# Side-chain requirements of a minibinder against holo-[acyl-carrier-protein] synthase

The target is holo-[acyl-carrier-protein] synthase from Rhodococcus sp. ABRD24: MMSYMIGIGIDLVEVQGLKKALERTPILGPRLFGPSELDRSVESLAGCFAAKEALAKALGGGDLPWGDVEVIPLASGQPTLHLTGKVAARAHVLGVSKPHLTITHDGGFAAAIVLLEGERRGWR

The starting design is a 93-residue minibinder: DDDDDDDDEEFAKSFFRIVDRAIAQLEWLLKFIPFDEETADIEERAQQRLEVLKERLEAIRERDLDRDEHREYLRQLFRLMDRFVRLLQQAFD

Computed backbone of the complex, before any changes:
């Protein structure tokens, strides 16, 4: 049950495409992912990246300081978003109280949907 | 040959699993969003777009496609899904 919706984003990442990008550009991994995320499989990293891209779209677009976003699994395996720094500040200004995240992996792809719940009605 | 056919078939199964899951999530979003009188036209347009997506998926399901064709359709369908989500975003702006 949500009182209000602030934003929604969806993204699709091809695992092999991400793998090649990470191999070609050694600084890309640390730029996109935090230390705890970097230990994961490339399939899981694709899910994390899709989640971060979906979050950016849900926040209204534009680049995010990716170090301010971390995808953290709960004990159940459910992925969650942990926001800090400038990303947390932007979410706060928009009135976000709870981000929702879904990630799916299959067939060499990862897809993510982000829904940002808040208590403030939109401008329209 | 047989090995190539098996790879294409496995990719097709993965393609449909990912797209079916994404469409189910979009259907969930439509039920979850509290549309009102000001956003009723957005809800109607979004439902129509979702129906078009489902029709395209069924048309793809009936074709004998190779791996590259499925990969290209996957990208196309997700571009349409992104446009669907952007339409829904207007209900919040």
């Amino acid at each position: 049950m949500m009182s209000y919706m602030i934003g929604i984003g969806i993204d699709l990442v091809e695992v092999q495409g991400l793998k090649k990008a990470l191999e070609r550009t050694p600084i890309l991994g640390p730029r996109l992912f935090g230390p705890s995320e970097l230990d994961r499989s490339v399939e899981s990293l694709a899910g994390c990246f899709a989640a971060k891209e979906a979050l950016a779209k849900a926040l209204g677009g534009g680049d995010l300081p990716w170090g301010d976003v971390e995808v953290i699994p709960l004990a159940s395996g459910q992925p969650t978003l942990h926001l800090t720094g400038k990303v947390a500040a932007r979410a706060h200004v928009l009135g976000v109280s709870k981000p929702h995240l879904t990630i799916t992996h299959d067939g060499g792809f990862a897809a993510a949907i982000v829904l940002l719940e808040g208590e403030r009605r939109g401008w329209r | 040959d047989d090995d190539d056919d098996d790879d294409d078939e496995e990719f097709a199964k993965s393609f449909f699993r990912i797209v079916d899951r994404a469409i189910a999530q979009l259907e969930w979003l439509l039920k979850f969003i509290p549309f009102d009188e000001e956003t009723a036209d957005i809800e109607e347009r979004a439902q129509q777009r979702l129906e078009v997506l489902k029709e395209r998926l069924e048309a793809i399901r009936e074709r004998d496609l190779d791996r590259d064709e499925h990969r290209e359709y996957l990208r196309q369908l997700f571009r349409l899904m992104d446009r669907f989500v952007r339409l829904l975003q207007q209900a919040f702006d």

The site lies mainly on the target's β-strands, where M5, I8, I10, L12, F109, A111, I113 and L115 form a hydrophobic surface bordered by the charged E14, K57 and D106. The binder covers it with helices 1 and 3 and the loop following helix 1. All structures and binding effects described here are computed, and none has been measured. Each candidate introduces replacements into the binder, starting from the best design so far.

## The helices and the strand surface

The first candidate carries Q25T in helix 1, where the glutamine lies against target I113. The replacement is predicted to strengthen binding and is kept. Threonine retains the contact, and its shorter, methyl-bearing side chain may suit an isoleucine neighbour better than a long polar amide.

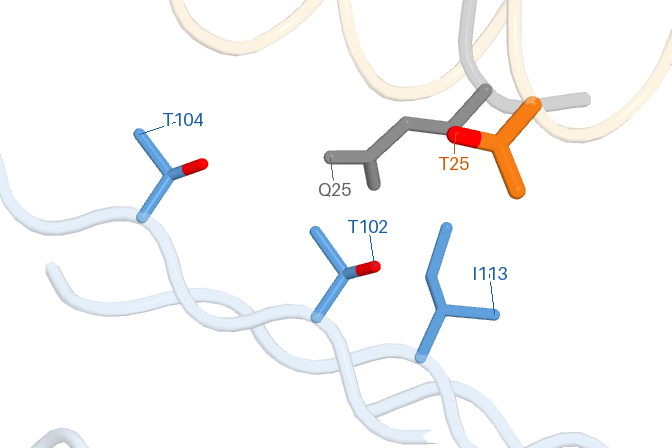
Q25T near target T102, T104 and I113, with the old side chain gray, the new one orange and target residues blue. Only one of the repeated predictions is pictured each time, with dashes for its possible hydrogen bonds; some don't hold up in repeat predictions, and the text doesn't count them.

In helix 3, R71K replaces an arginine that forms a salt bridge with target E14 and rests on F109. This candidate ranks higher and is carried forward. Lysine keeps both interactions, while binder F92 gains target I8 and binder F32 loses target S3. These contacts do not clearly explain the preference.

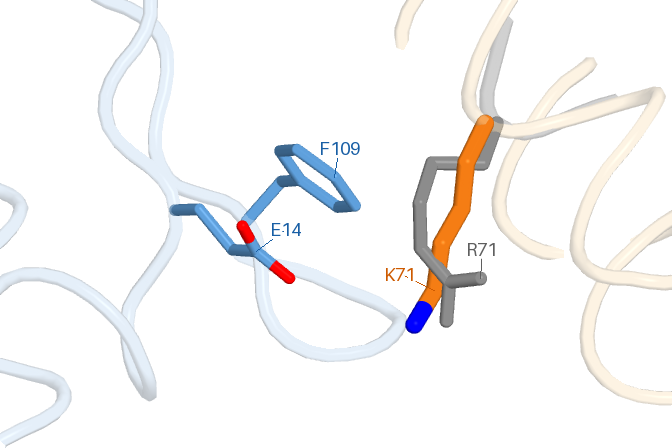
R71K beside target E14 and F109.

P34E, R75Y and D93T come together. Of the old residues, only R75 consistently engages the target, through a salt bridge to E14. The calculation favors the set, and all three are retained. Y75 hydrogen-bonds to target E14 and lies against L12 and F109, and E34 reaches target M2, while T93 stays free. Binder Q89 also gains target G7 and a hydrogen bond to the A58 backbone. Tyrosine plausibly suits this boundary between polar and nonpolar surface, although its contribution is not isolated.

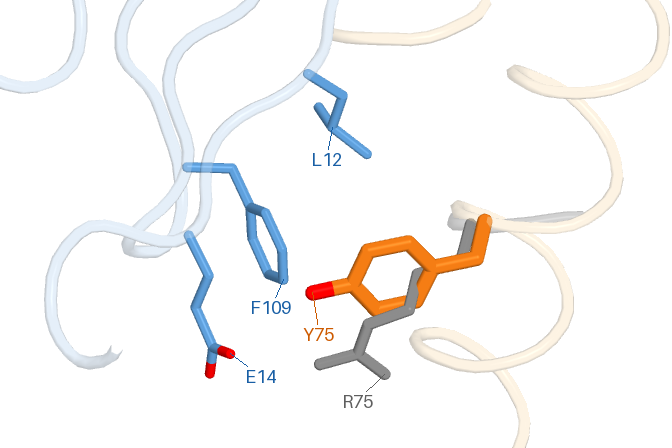
R75Y with target L12, E14 and F109.

The next candidate combines K71F, L74Y and L88V. K71 pairs with target E14 and touches F109, L74 sits on target L12 and F109, and L88 has no regular partner. It ranks far lower and is discarded. No reliable complex emerges, so lost charge pairing and crowding at position 74 are only possible explanations.

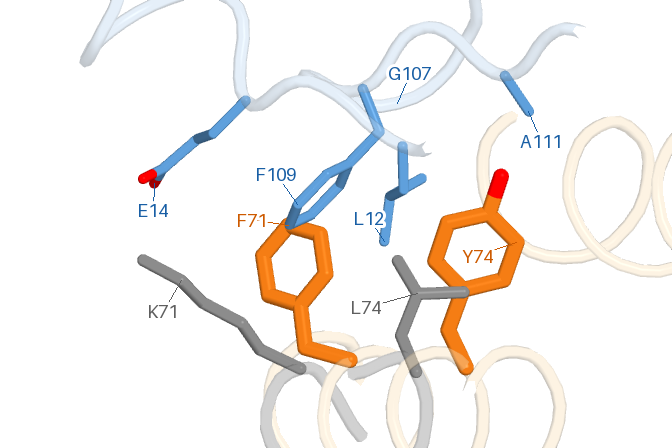
L74Y and K71F around target L12, E14 and F109.

R21A shortens a helix 1 arginine that leans on target T104. The change is predicted to be neutral, and arginine stays. Alanine hardly reaches T104, and binder Y75 loses its hydrogen bond to target E14, suggesting that neither interaction is decisive.

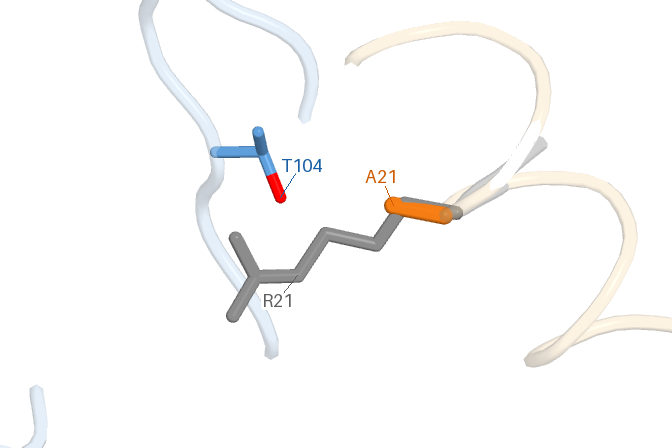
R21A opposite target T104.

## The interface around the target's N-terminal strand

Q89V removes a helix 3 glutamine that contacts target G7 and A58, hydrogen-bonding to the latter's backbone. The ranking scarcely moves, and the replacement is not adopted. Valine meets target M5 and I8 instead, so nonpolar contact may offset the missing hydrogen bond.

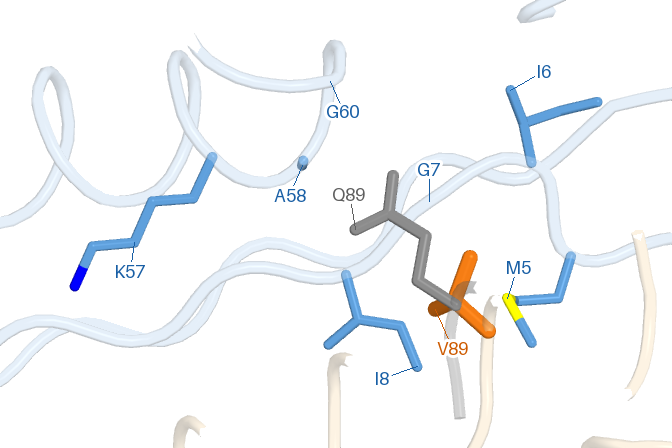
Q89V among target M5, G7, I8 and A58.

F32L, I33V and E34P alter the end of helix 1 and its loop, where F32 contacts target L115 and E117, I33 target M5, and E34 target M2. The combination is expected neither to help nor to hurt and is set aside. L32 and V33 both touch target M5, proline disengages, and binder Y75 and Q89 lose their hydrogen bonds to the target. The contacts leave this tolerance unexplained.

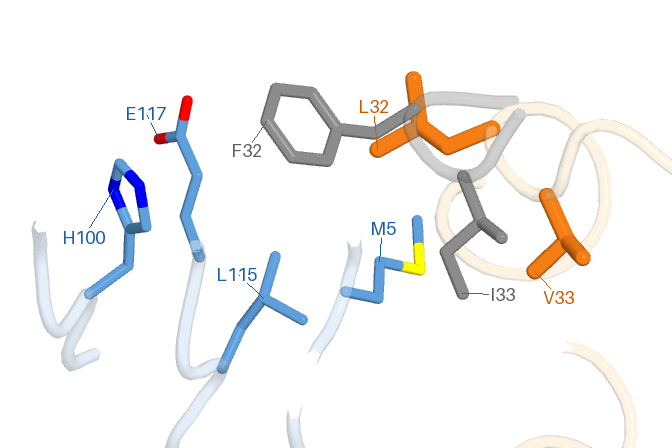
F32L and I33V near target M5, L115 and E117.

A22V enlarges a helix 1 alanine that just grazes target I113. The calculation shows no real preference, so alanine remains. Valine meets I113 more fully, but gains and losses elsewhere may cancel: binder L29 and F78 pick up target M5 and D11, while binder M81 and Q89 release target I10 and G7.

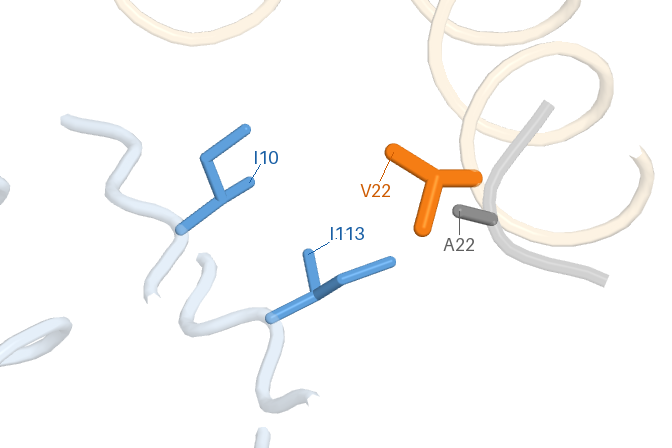
A22V beside target I10 and I113.

In the loop, E34M replaces the glutamate lying against target M2. Predicted binding is essentially unchanged, and the replacement is dropped. Methionine only brushes target M1 and S3, probably burying too little of its nonpolar surface to matter.

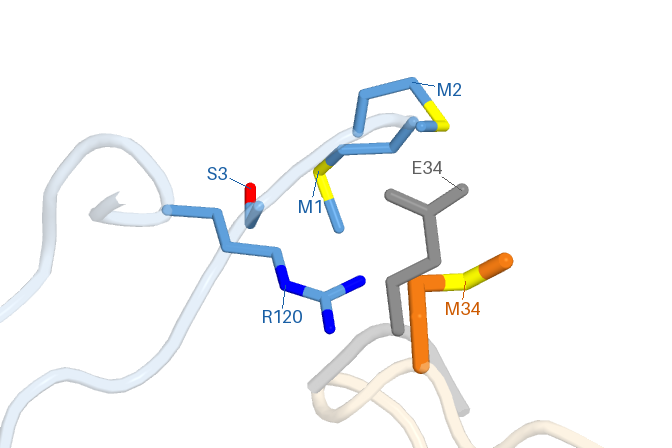
E34M near target M1, M2 and S3.

F78Y, M81Y and V85M change the middle of helix 3. All three old residues touch target I10, with F78 also covering target L12 and A111, and V85 target I8. The set is strongly disfavored and is rejected. The binder can no longer be placed with confidence. Longer side chains and added hydroxyls may fit this close hydrophobic contact poorly, but no single replacement can be blamed.

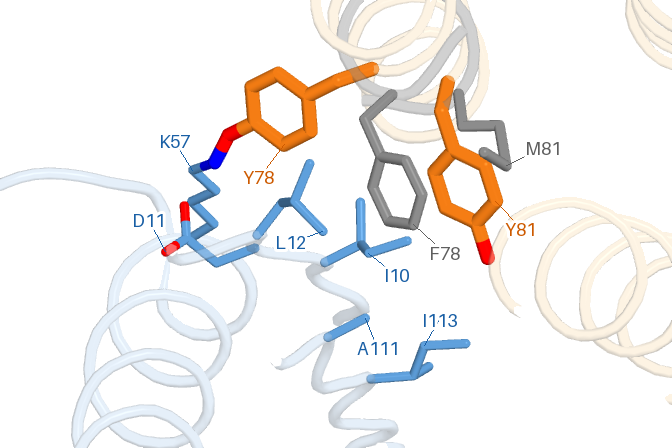
F78Y and M81Y over target I10, L12 and A111.

F92L, near the end of helix 3, replaces a ring resting on target M5. The candidate ranks about level, and phenylalanine stays. Leucine makes the same contact, which suggests that an aromatic ring is unnecessary here.

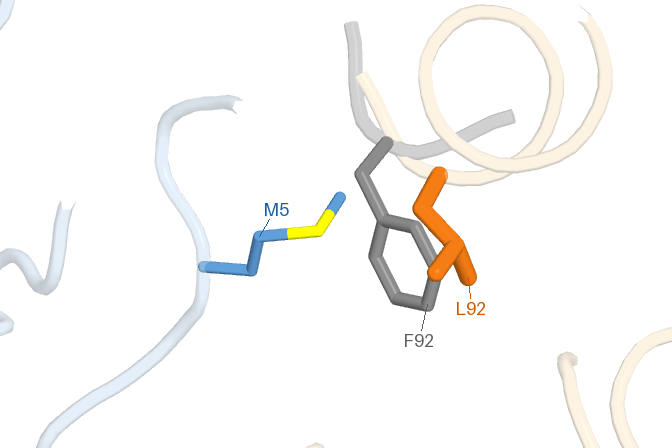
F92L against target M5.

Another candidate joins T25A, F32L and I33V, at positions touching target I113, L115 with E117, and M5, respectively. It is predicted to be neutral and is not retained. A25 nearly loses I113, L32 shifts to target M2 and M5, V33 keeps M5, and binder Q89 leaves target G7. These positions appear to tolerate smaller side chains, at least in combination.

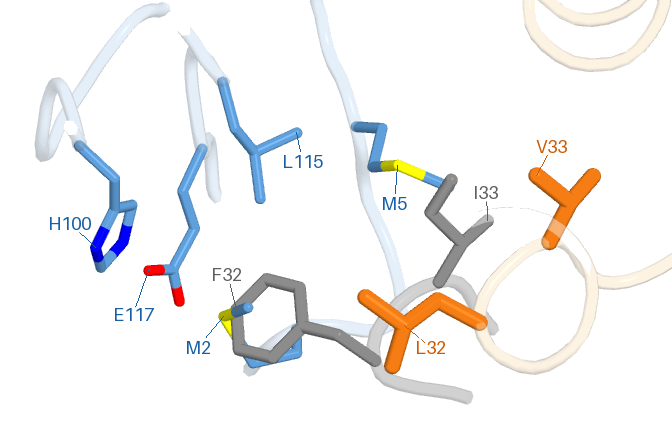
F32L and I33V with target M2, M5, L115 and E117.

## The interface rim and the helix 1 face

R17E, K71L and Q89V affect salt bridges to target D106 and E14 and the hydrogen bond to the target A58 backbone, respectively. Together they are predicted to weaken binding greatly, and they are discarded. The model yields no dependable arrangement. Since Q89V alone is neutral, likelier causes are a negative charge facing D106, the lost partner for E14, or both.

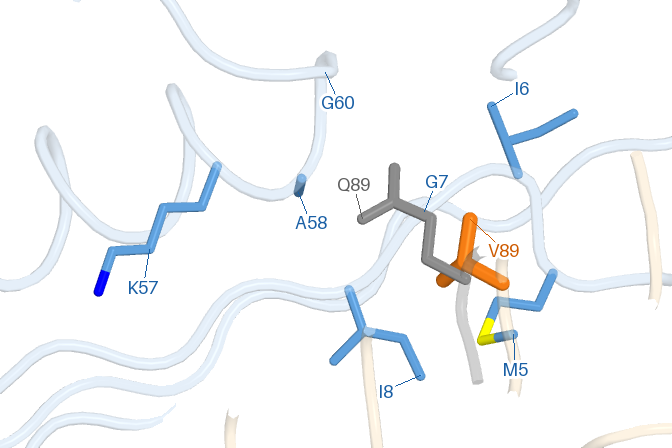
Q89V, one of this candidate's replacements, near target G7, I8 and A58.

I33V and E34T change the loop residues touching target M5 and M2. The pair is predicted to be beneficial and enters the best design so far. V33 contacts target M5 and L115, and binder L26 gains target I113. T34 lies against target M2 and Y4 and hydrogen-bonds to the S3 backbone, including a main-chain to main-chain bond. Both new residues are β-branched and may encourage an extended, strand-like pairing. I33V also occurs in neutral combinations, which hints at threonine's importance without isolating it.

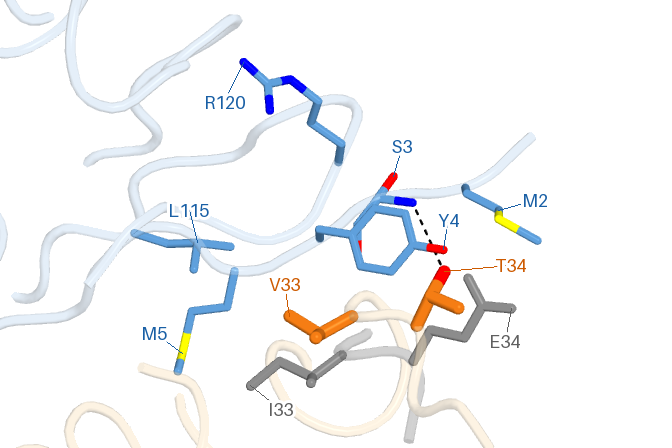
E34T and I33V alongside target M2, S3, Y4, M5 and L115.

I18L, H70I and D82E are introduced together. I18 touches target D106, H70 has no persistent target contact, and D82 touches target I10 while pairing with K57. The candidate ranks much lower and is dropped. L18 moves to target T104 and H105, I70 stays unengaged, and E82 keeps the aspartate's partners. Binder S14, T34 and Q89 lose hydrogen bonds to the target backbone at G107, S3 and A58. Such scattered losses suggest a shift in how the whole binder sits.

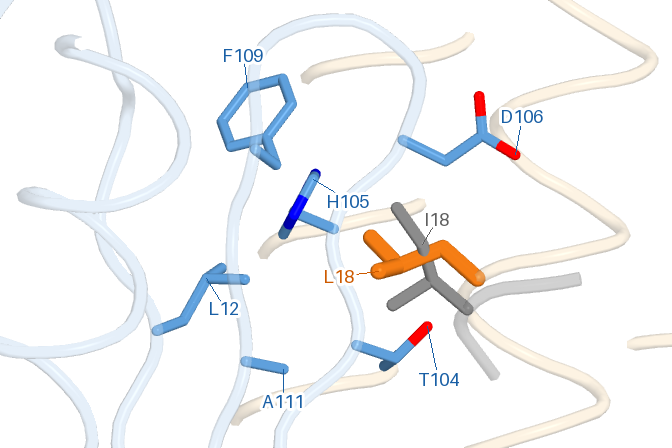
I18L near target T104, H105 and D106.

A different combination joins I18L with L29I and F92I. Beforehand, I18 contacts target D106, L29 target I8 and L115, and F92 target M5. This set is expected to help and is kept. L18 spans target T104 and D106, binder R17 settles against D106, I29 keeps its partners, and I92 only skims M5. A closer fit of helix 1 may be responsible, though credit cannot be divided. The result also points to H70I or D82E, perhaps acting with I18L, as the source of the preceding decline.

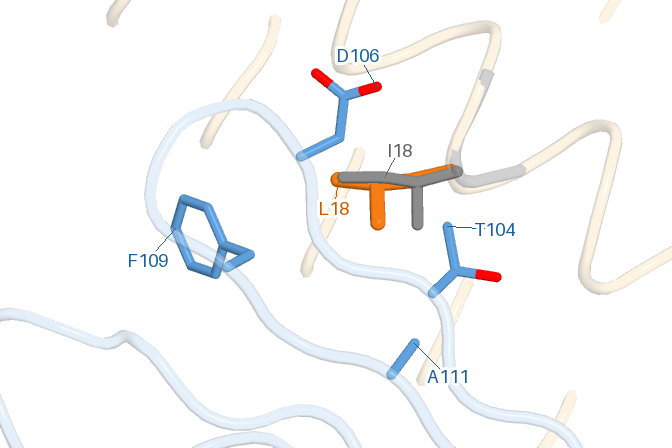
I18L with target T104, D106, F109 and A111.

W28R replaces a helix 1 tryptophan lying against target H100. The calculation rates the two designs about equally, and tryptophan remains. Arginine finds no lasting partner and binder R21 loses target T104, so these contacts probably contribute little.

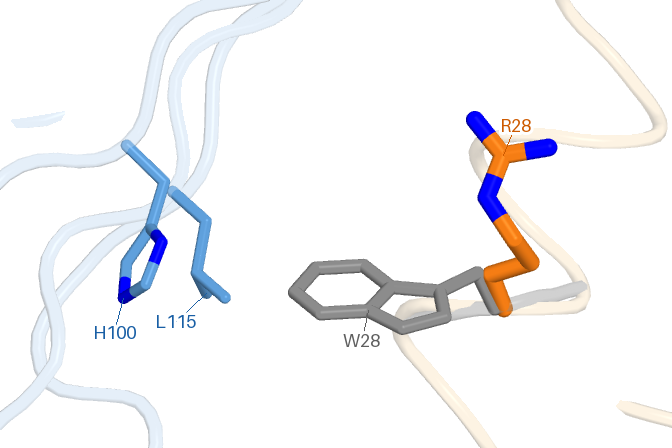
W28R near target H100 and L115.

## What the target favors

The best design overall carries I18L, Q25T, L29I, I33V, P34T, R71K, R75Y, F92I and D93T. It ranks far above the start, and its interface is confidently predicted.

Its sequence is: DDDDDDDDEEFAKSFFRLVDRAIATLEWILKFVTFDEETADIEERAQQRLEVLKERLEAIRERDLDRDEHKEYLYQLFRLMDRFVRLLQQAIT

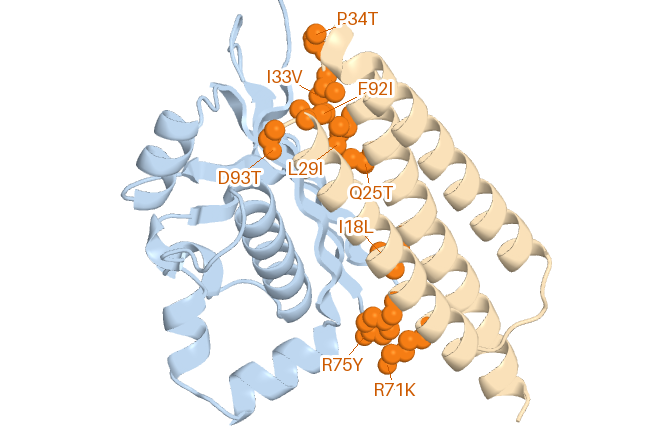
The whole complex, with the target pale blue, the binder pale orange and side chains that differ from the start as orange spheres.

The predictions favor a closely fitted hydrophobic centre, with binder L74, F78, M81 and V85 covering target I8, I10, L12, F109 and A111. Beside it, they favor compact T25 against target I113 and aliphatic residues at binder positions 18 and 29.

Around this centre, the favored design matches charges: binder R17 with target D106, K71 with E14, and D82 with K57. Lysine ranks above arginine at position 71, and Y75 supplies both nonpolar contact and a hydrogen bond to target E14. In the loop, V33 and T34 are favored together, with backbone pairing to target S3.

Binder positions 21, 22, 28, 89 and 92 tolerate the single replacements tried, without predicted gain. The calculations argue against the combinations that enlarge the central helix 3 residues or strip positive charge from the rim, and they counsel caution with H70I and D82E, although none of these liabilities is tested alone.